The surface this binder covers is a patch of beta strand with loops and a short stretch of helix around it. Greasy side chains lie along the strands, and charged ones sit at the margins. It belongs to an IrrE N-terminal-like domain-containing protein from Companilactobacillus farciminis.

The target sequence: MMIRVEKSREYIFKDLLNRAMNYGLGVECVHIDSHLKPCLSYKRKLIILNMNYHNQRLVIFQLAHEIGHFLNGDSFGNEIFFSPAMNGFEGRANKTAVKLLLPYYLNDLPERYASTADFMNYFSIPLSVEKVVTEQIQDFYKSSETQI

The starting design, a 70-residue minibinder: MNEEKYEMSNEVFIAFIVLASKAGNYEFLDILAEFEASDISRAPELIARMREAIKNDPEVLKALNENFPQ

In silico complex, binder last:
């Protein structure tokens, strides 16, 4: 049910990799246990991204999330690696990740067709991020000067 | 102390993550995270802790000993 995401997931993924490269941020794609989430080493400027993750639709959001940690300066006093308990730093990274991804959906899309649910379903984004997505969609169209 | 002795390339770092993840050794991964966050002066202690954590994981142990001989 993708109304306005014209670019393929492959295109979006490659575009995010190019953007990471422009920040000096490397992305290493690995195949490890399917439940292991990605991680960022800020010191190494390196993301380890699990291409074997059990939810393949989420991998693009996972990449955007780790790029978000980097852009936010999340160098972590307690370095965060592959661990089932990767938490405590997520809210700002989720906001940045959604900001990175929304233009792929919203560019050239009239506001009346923009759907929080469609965007989230396309990337398999968790429901806990729903308020952030809704707010950022609203913010996108408020900045366009045509709020009618 | 020769700090080059304790340097870890990205390739070696990635290999440790892959091997320890396959072994399910999250203790090693936690110590590796501490190694990354710590001053190089702690490297001998942290490597010893890493070696102890993987003593029953022969593939990871072999990789550690190849990169940080005793």
């Amino acid at each position: 049910m993708m109304i306005r995401v014209e670019k393929s997931r492959e295109y979006i993924f490659k575009d995010l990799l190019n953007r990471a490269m422009n920040y000096g941020l490397g992305v290493e794609c690995v195949h490890i246990d399917s439940h292991l989430k990605p991680c960022l080493s800020y010191k190494r400027k390196l993301i380890i991204l699990n291409m074997n993750y059990h939810n393949q639709r989420l991998v693009i959001f996972q990449l955007a999330h780790e790029i978000g940690h980097f852009l936010n300066g999340d160098s972590f006093g307690n370095e965060i690696f592959f661990s089932p308990a990767m938490n405590g730093f997520e809210g700002r990274a989720n906001k940045t990740a959604v900001k990175l991804l929304l233009p792929y959906y919203l560019n050239d899309l009239p506001e009346r067709y923009a759907s929080t649910a469609d965007f989230m379903n396309y990337f398999s984004i968790p429901l806990s991020v729903e308020k952030v997505v809704t707010e950022q969609i609203q913010d996108f169209y408020k900045s366009s000067e045509t709020q009618i | 102390m020769n700090e080059e002795k304790y340097e870890m390339s990205n390739e070696v770092f990635i290999a440790f993550i892959v091997l320890a993840s396959k072994a399910g050794n999250y203790e090693f991964l936690d110590i590796l995270a501490e190694f990354e966050a710590s001053d190089i002066s702690r490297a001998p202690e942290l490597i010893a802790r890493m070696r102890e954590a993987i003593k029953n994981d022969p593939e990871v142990l072999k990789a550690l000993n190849e990169n940080f001989p005793q």

Every structure and every effect on binding described here is computed, not measured.

The binder meets the target mainly with its first two helices. Helix 1 lays Phe13, Ile14, Ile17, Val18 and Ser21 across a patch formed by the target's Val30, Ile32, Leu46 and Ile48, while Asn10 hydrogen bonds to the target's Arg44. Helix 2 brings Tyr26 to the target's Leu36, Ala33 to its Phe81, and Glu36 to its Lys43 and Arg44. Each candidate is made from the best design so far, the incumbent, and judged against it.

The first candidate changes Ile14 to Leu and Ile17 to Val, both on helix 1. With this pair, the binder is predicted to bind less tightly. Ile14 rests on the target's Glu28 and Leu46, whereas leucine keeps Glu28 and trades Leu46 for Ile48. Valine at 17 still reaches Ile48, with one carbon fewer to offer. The patch may be sensitive to shape as well as greasiness, though either change could be responsible. The starting design remains the incumbent.

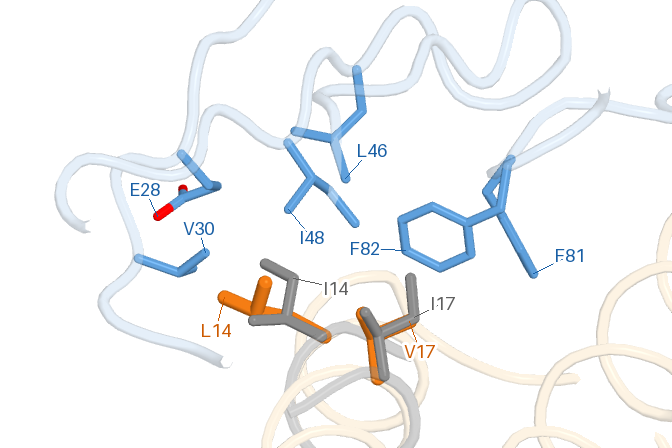
Ile14 to Leu and Ile17 to Val near the target's Glu28, Leu46 and Ile48, with old side chains in gray, new ones in orange and target residues in blue. Each close-up shows one of several predicted models, with close polar atoms joined by dashes; the text counts only contacts that most of the models share.

Next come Leu29 to His and Leu32 to Tyr, on helix 2. For binding to the target, the pair is predicted to be very harmful, and no reliable complex emerges. Leu29 only grazes the target's Phe82 and Leu32 has no lasting contact, so lost contacts hardly explain it. Perhaps these leucines support the binder's own fold, which more polar rings would disturb. Both stay.

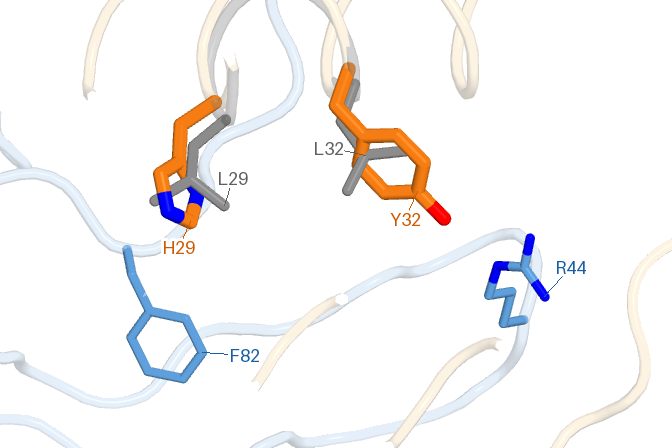
Leu29 to His and Leu32 to Tyr, overlaid on the incumbent's pose, with the target's Arg44 and Phe82.

Also on helix 2 is Ala33 to Trp. If this change is built into the binder, the target is expected to find it a tighter partner. Alanine touches only the target's Phe81. Tryptophan instead spreads over Cys39, Leu40 and Ser41 on a strand, and over Gly77, Asn78 and Glu79 nearby. Its broad, flat ring plausibly covers surface that a methyl group cannot reach. This candidate becomes the incumbent.

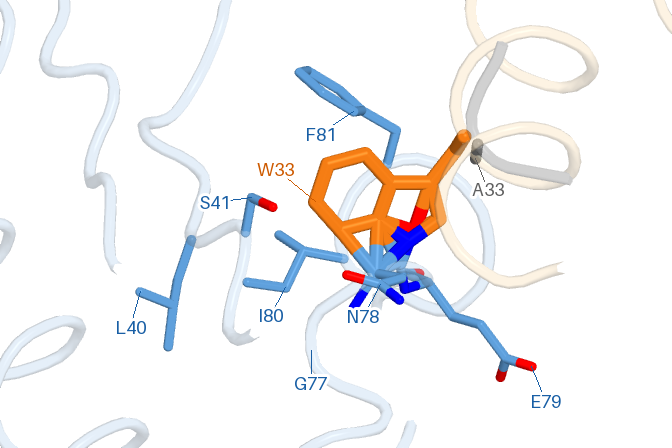
Ala33 to Trp, with the target's Leu40, Ser41, Gly77, Asn78 and Phe81.

One turn along the helix is Glu36 to Met. The computed verdict is that it hurts binding badly. The glutamate forms a salt bridge with the target's Arg44 and a hydrogen bond involving the backbone at Lys43. Methionine has similar length but no charge, and the model cannot place this binder with confidence. Reach alone seems insufficient here, and Glu36 is kept.

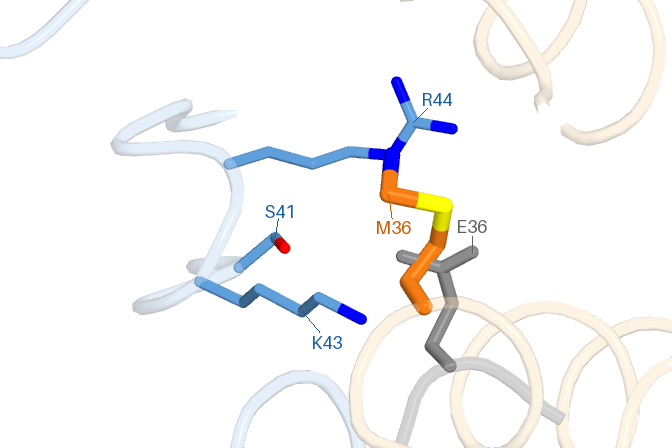
Glu36 to Met beside the target's Ser41, Lys43 and Arg44.

The next candidate pairs Val18 to Lys, on helix 1, with Asp39 to Pro, in the loop after helix 2. For this variant, the modelled interface binds better. Valine lies against the target's Val30 and Ile32, while lysine keeps only Val30, and the binder's Ser21 gains a hydrogen bond to the backbone of the target's Asp33. Position 39 stays clear of the target either way. Lysine may suit a spot near the target's acidic Glu28, although no salt bridge appears, and proline may stiffen the loop. The credit cannot be divided, and both changes go into the new incumbent.

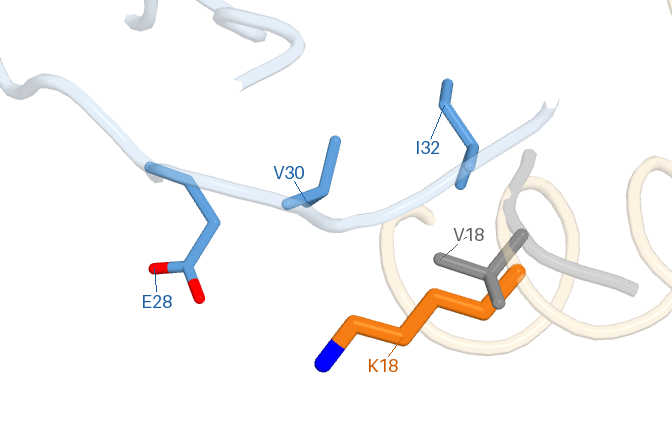
Val18 to Lys, with the target's Glu28, Val30 and Ile32.

With Ile14 to Asp, the binder is predicted to bind far less tightly. Isoleucine sits against the target's Leu46 and Glu28, and with aspartate there is no dependable pose. The likely trouble is twofold: a greasy contact disappears, and a negative charge arrives next to another. Ile14 stays.

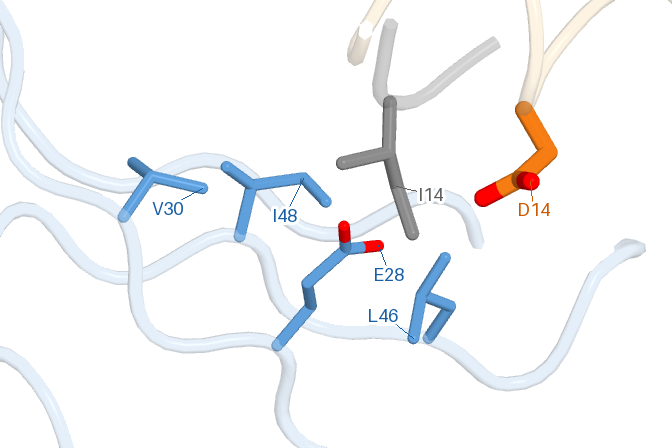
Ile14 to Asp among the target's Glu28, Val30, Leu46 and Ile48.

Back on helix 2, Glu36 to Arg is computed to be very harmful to binding. In the incumbent, the glutamate hydrogen bonds to the target's Ser41 as well as engaging Lys43 and Arg44. Arginine would bring a bulky positive group to an already positive site, which probably explains why no convincing complex forms. The incumbent stands.

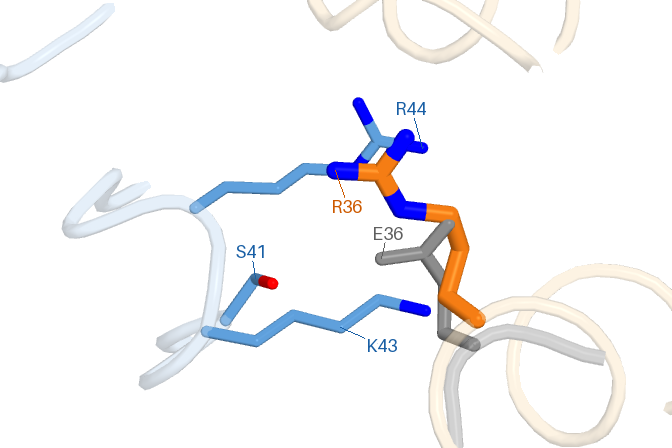
Glu36 to Arg, overlaid on the incumbent's pose, with the target's Ser41, Lys43 and Arg44.

If Ile17 to Tyr and Ala37 to Thr are made together, the target is expected to find the binder a looser partner. Tyrosine keeps the target's Ile48 and adds Ile32 and Cys39, while threonine only brushes Gly77 and Asn78 where alanine sat snugly on Gly77. Elsewhere, the binder's Lys18 gains a salt bridge to the target's Glu28 and Asn10 settles against Arg44, but Ser21 loses its hydrogen bond. Extra contacts need not mean a better fit, and either larger side chain may be nudging the binder out of place. Neither is kept.

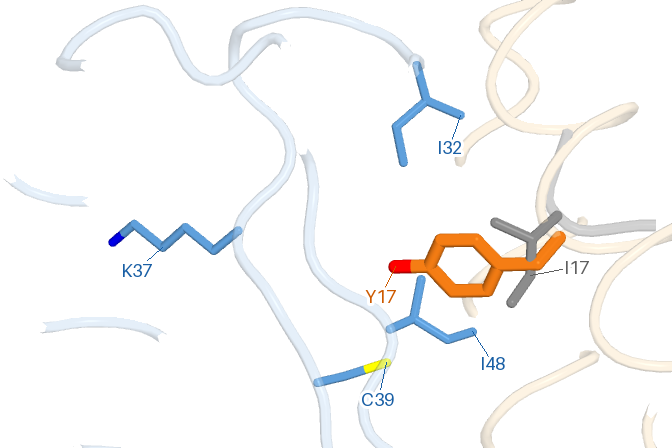
Ile17 to Tyr, with the target's Ile32, Cys39 and Ile48.

Then comes Glu36 to Asp, which in the model seems to help binding. Aspartate is one carbon shorter and no longer leans on the target's Arg44, but it keeps the salt bridge and the hydrogen bonds with Ser41 and Lys43. The binder's Asn10 now rests against Arg44. A shorter side chain may hold the same charge in place with less flexibility to give up. Asp36 joins the incumbent.

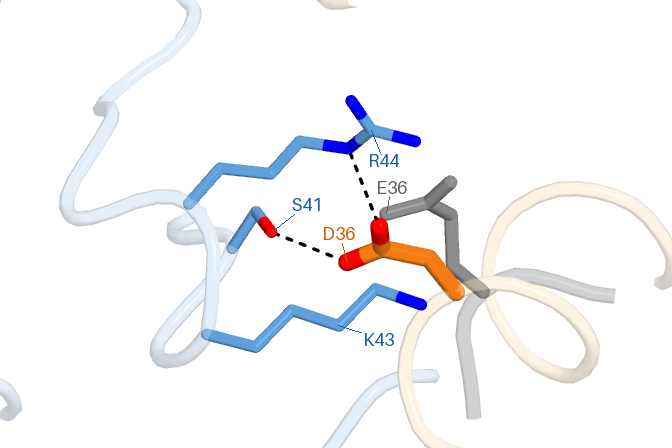
Glu36 to Asp beside the target's Ser41, Lys43 and Arg44.

For the variant with Phe13 to Trp and Ile17 to Tyr, the interface is predicted to bind much worse. Tryptophan adds the target's Leu46 to phenylalanine's contacts with Arg44 and Ile48, and tyrosine adds Cys39 to Ile48. The losses come elsewhere: the binder's Ser21 drops its hydrogen bond, Leu29 leaves the target's Leu36, and Trp33 leaves Ile48. Two enlarged side chains on neighbouring turns may prop the interface apart. The incumbent is unchanged.

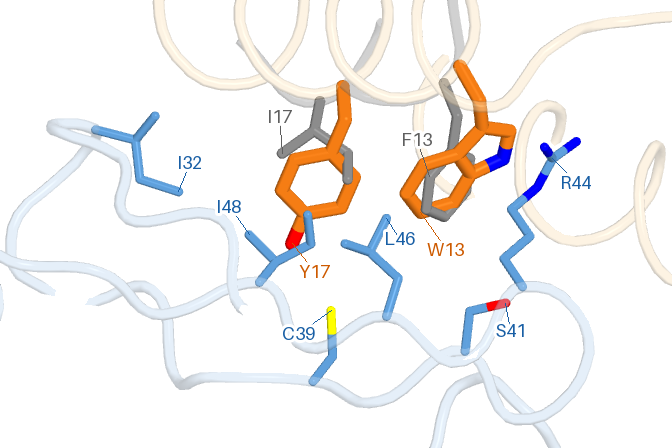
Phe13 to Trp and Ile17 to Tyr, with the target's Cys39, Arg44, Leu46 and Ile48.

With Asp36 to Ala, the binder is expected to bind far less tightly. A methyl group can neither pair with the target's Arg44 nor hydrogen bond to Ser41, and the pose becomes uncertain. Since small and large replacements both fail, the missing carboxylate looks like the common cause. Asp36 stays.

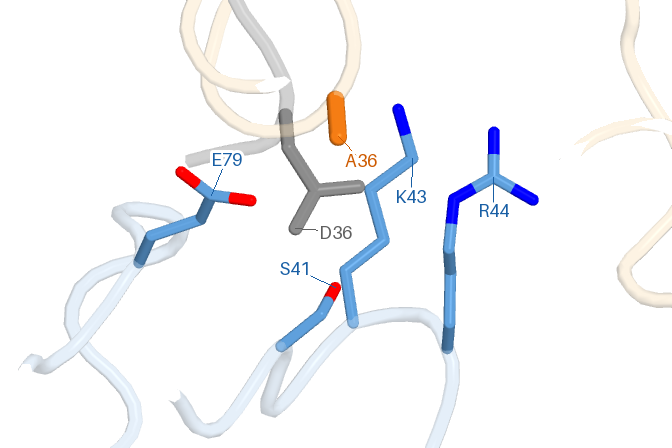
Asp36 to Ala, with the target's Ser41, Lys43 and Arg44.

Another candidate combines Asn10 to Ser with Trp33 to Ala. For predicted binding, the pair is roughly inconsequential. Serine keeps the hydrogen bond to the target's Arg44, though it no longer rests against that residue. Alanine gives up all of tryptophan's contacts, here with Cys39, Leu40, Ser41 and Ile48. The contacts do not explain a tie, given the earlier gain from tryptophan. Serine may compensate, or the changes adopted since may have made the ring less necessary. The incumbent keeps Asn10 and Trp33.

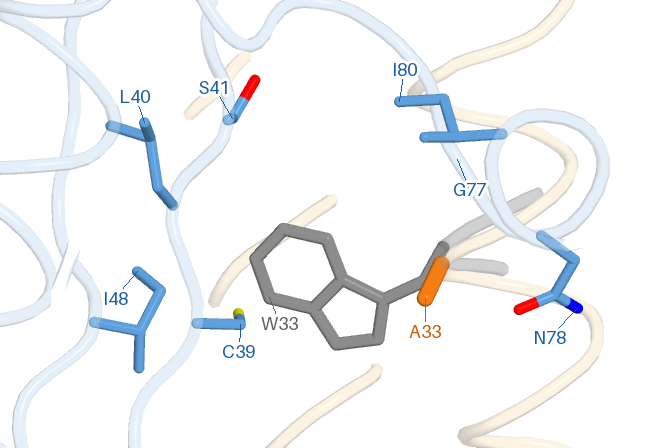
Trp33 to Ala, with the target's Cys39, Leu40, Ser41 and Ile48.

If Ser9 to Glu and Ile17 to Met are introduced, the target is predicted to find the binder a much looser partner. Position 9, in the loop before helix 1, only skims the target's Arg44 with either side chain. Methionine at 17 scarcely meets Ile48, where isoleucine sits firmly. That suggests a flexible chain is a poor substitute for a compact, branched one, though the glutamate may share the blame. Both are dropped.

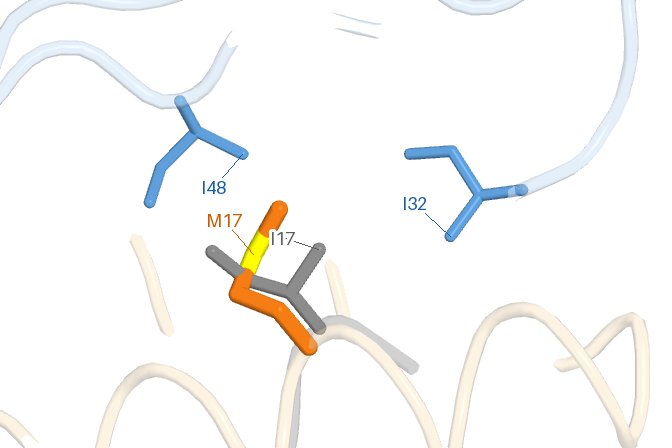
Ile17 to Met, with the target's Ile32 and Ile48.

On helix 2, Tyr26 to Phe seems, by computation, to matter little for binding. Losing the hydroxyl removes a hydrogen bond to the target's Asp33, but the ring lies against that residue and still covers Leu36. The bond may be worth little if water can take its place. With nothing gained, Tyr26 stays.

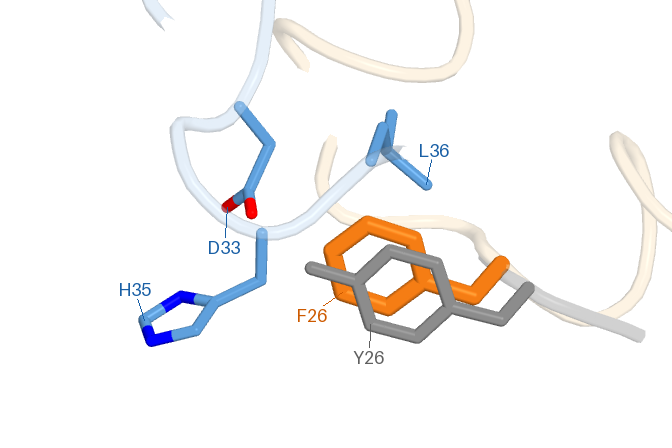
Tyr26 to Phe, with the target's Asp33, His35 and Leu36.

For the Asp36 to Asn variant, the modelled interface binds much worse. Asparagine has nearly the same shape and keeps the hydrogen bonds with the target's Ser41 and Lys43, but the salt bridge to Arg44 becomes an ordinary hydrogen bond. The binder's Leu29 and Trp33 also slip off the target's Leu36 and Ile48, respectively. This is the cleanest evidence that the charge itself matters, and Asp36 is retained.

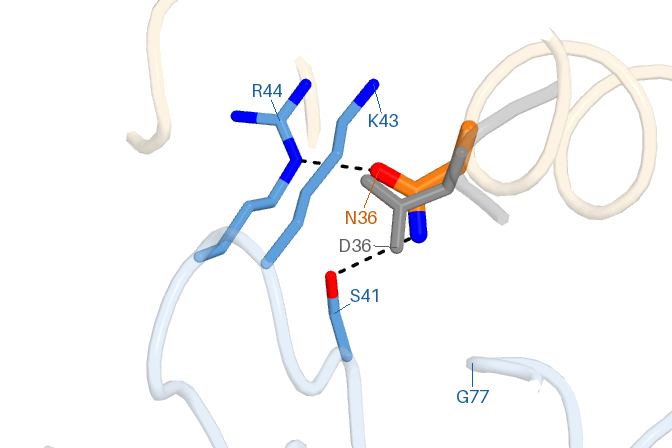
Asp36 to Asn, with the target's Ser41, Lys43 and Arg44.

With Phe13 to Thr and Ser21 to Thr, the binder is predicted to bind far less tightly, and no trustworthy pose remains. Threonine at 13 removes the ring that spans the target's Arg44 and Ile48. At 21 it adds a methyl group where serine fits against Ile32 and bonds to the backbone of Asp33. A gap at one site or crowding at the other could be the cause, and neither change is adopted.

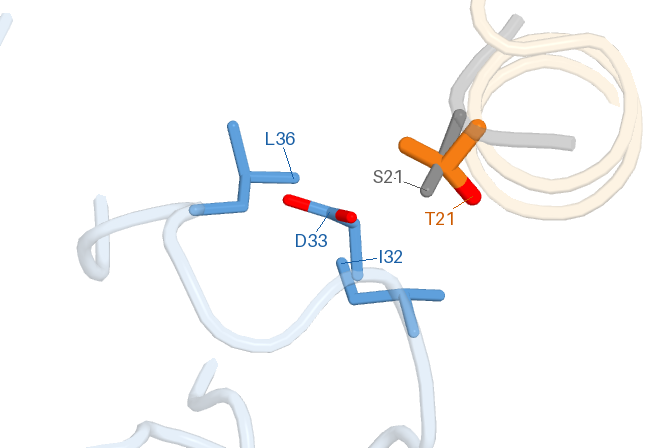
Ser21 to Thr, with the target's Ile32, Asp33 and Leu36.

The best design overall carries Val18 to Lys, Ala33 to Trp, Glu36 to Asp and Asp39 to Pro. Its interface is modelled with confidence, and it is predicted to bind far better than the starting design.

Its sequence: MNEEKYEMSNEVFIAFIKLASKAGNYEFLDILWEFDASPISRAPELIARMREAIKNDPEVLKALNENFPQ

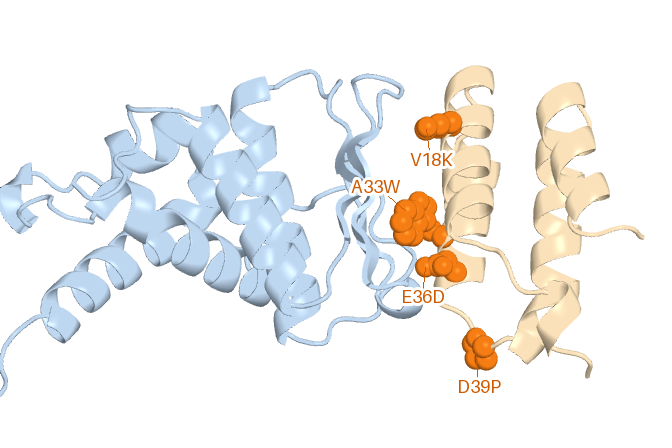
The final complex, with the target in pale blue, the binder in pale orange and the side chains that differ from the start as orange spheres.

What the predictions favor most clearly is a negative charge at binder position 36, facing the target's Ser41, Lys43 and Arg44. Aspartate does better than glutamate, and every neutral or positive replacement tried is heavily penalized.

On helix 1, they favor Phe13, Ile14 and Ile17 over the target's Leu46 and Ile48, with a small Ser21 beside Ile32. Aspartate at 14 is to be avoided, and every candidate that alters one of these four fares worse, although most of that evidence comes from paired changes. Lys18 and Pro39 are favored as a pair.

On helix 2, the predictions favor keeping Leu29, Leu32 and Ala37, again on paired evidence, and accept either tyrosine or phenylalanine at 26. Tryptophan at 33 helps when first added but may be dispensable later. Bulk is welcome there, whereas candidates that put larger rings on the greasy face of helix 1 pick up local contacts and still lose predicted binding.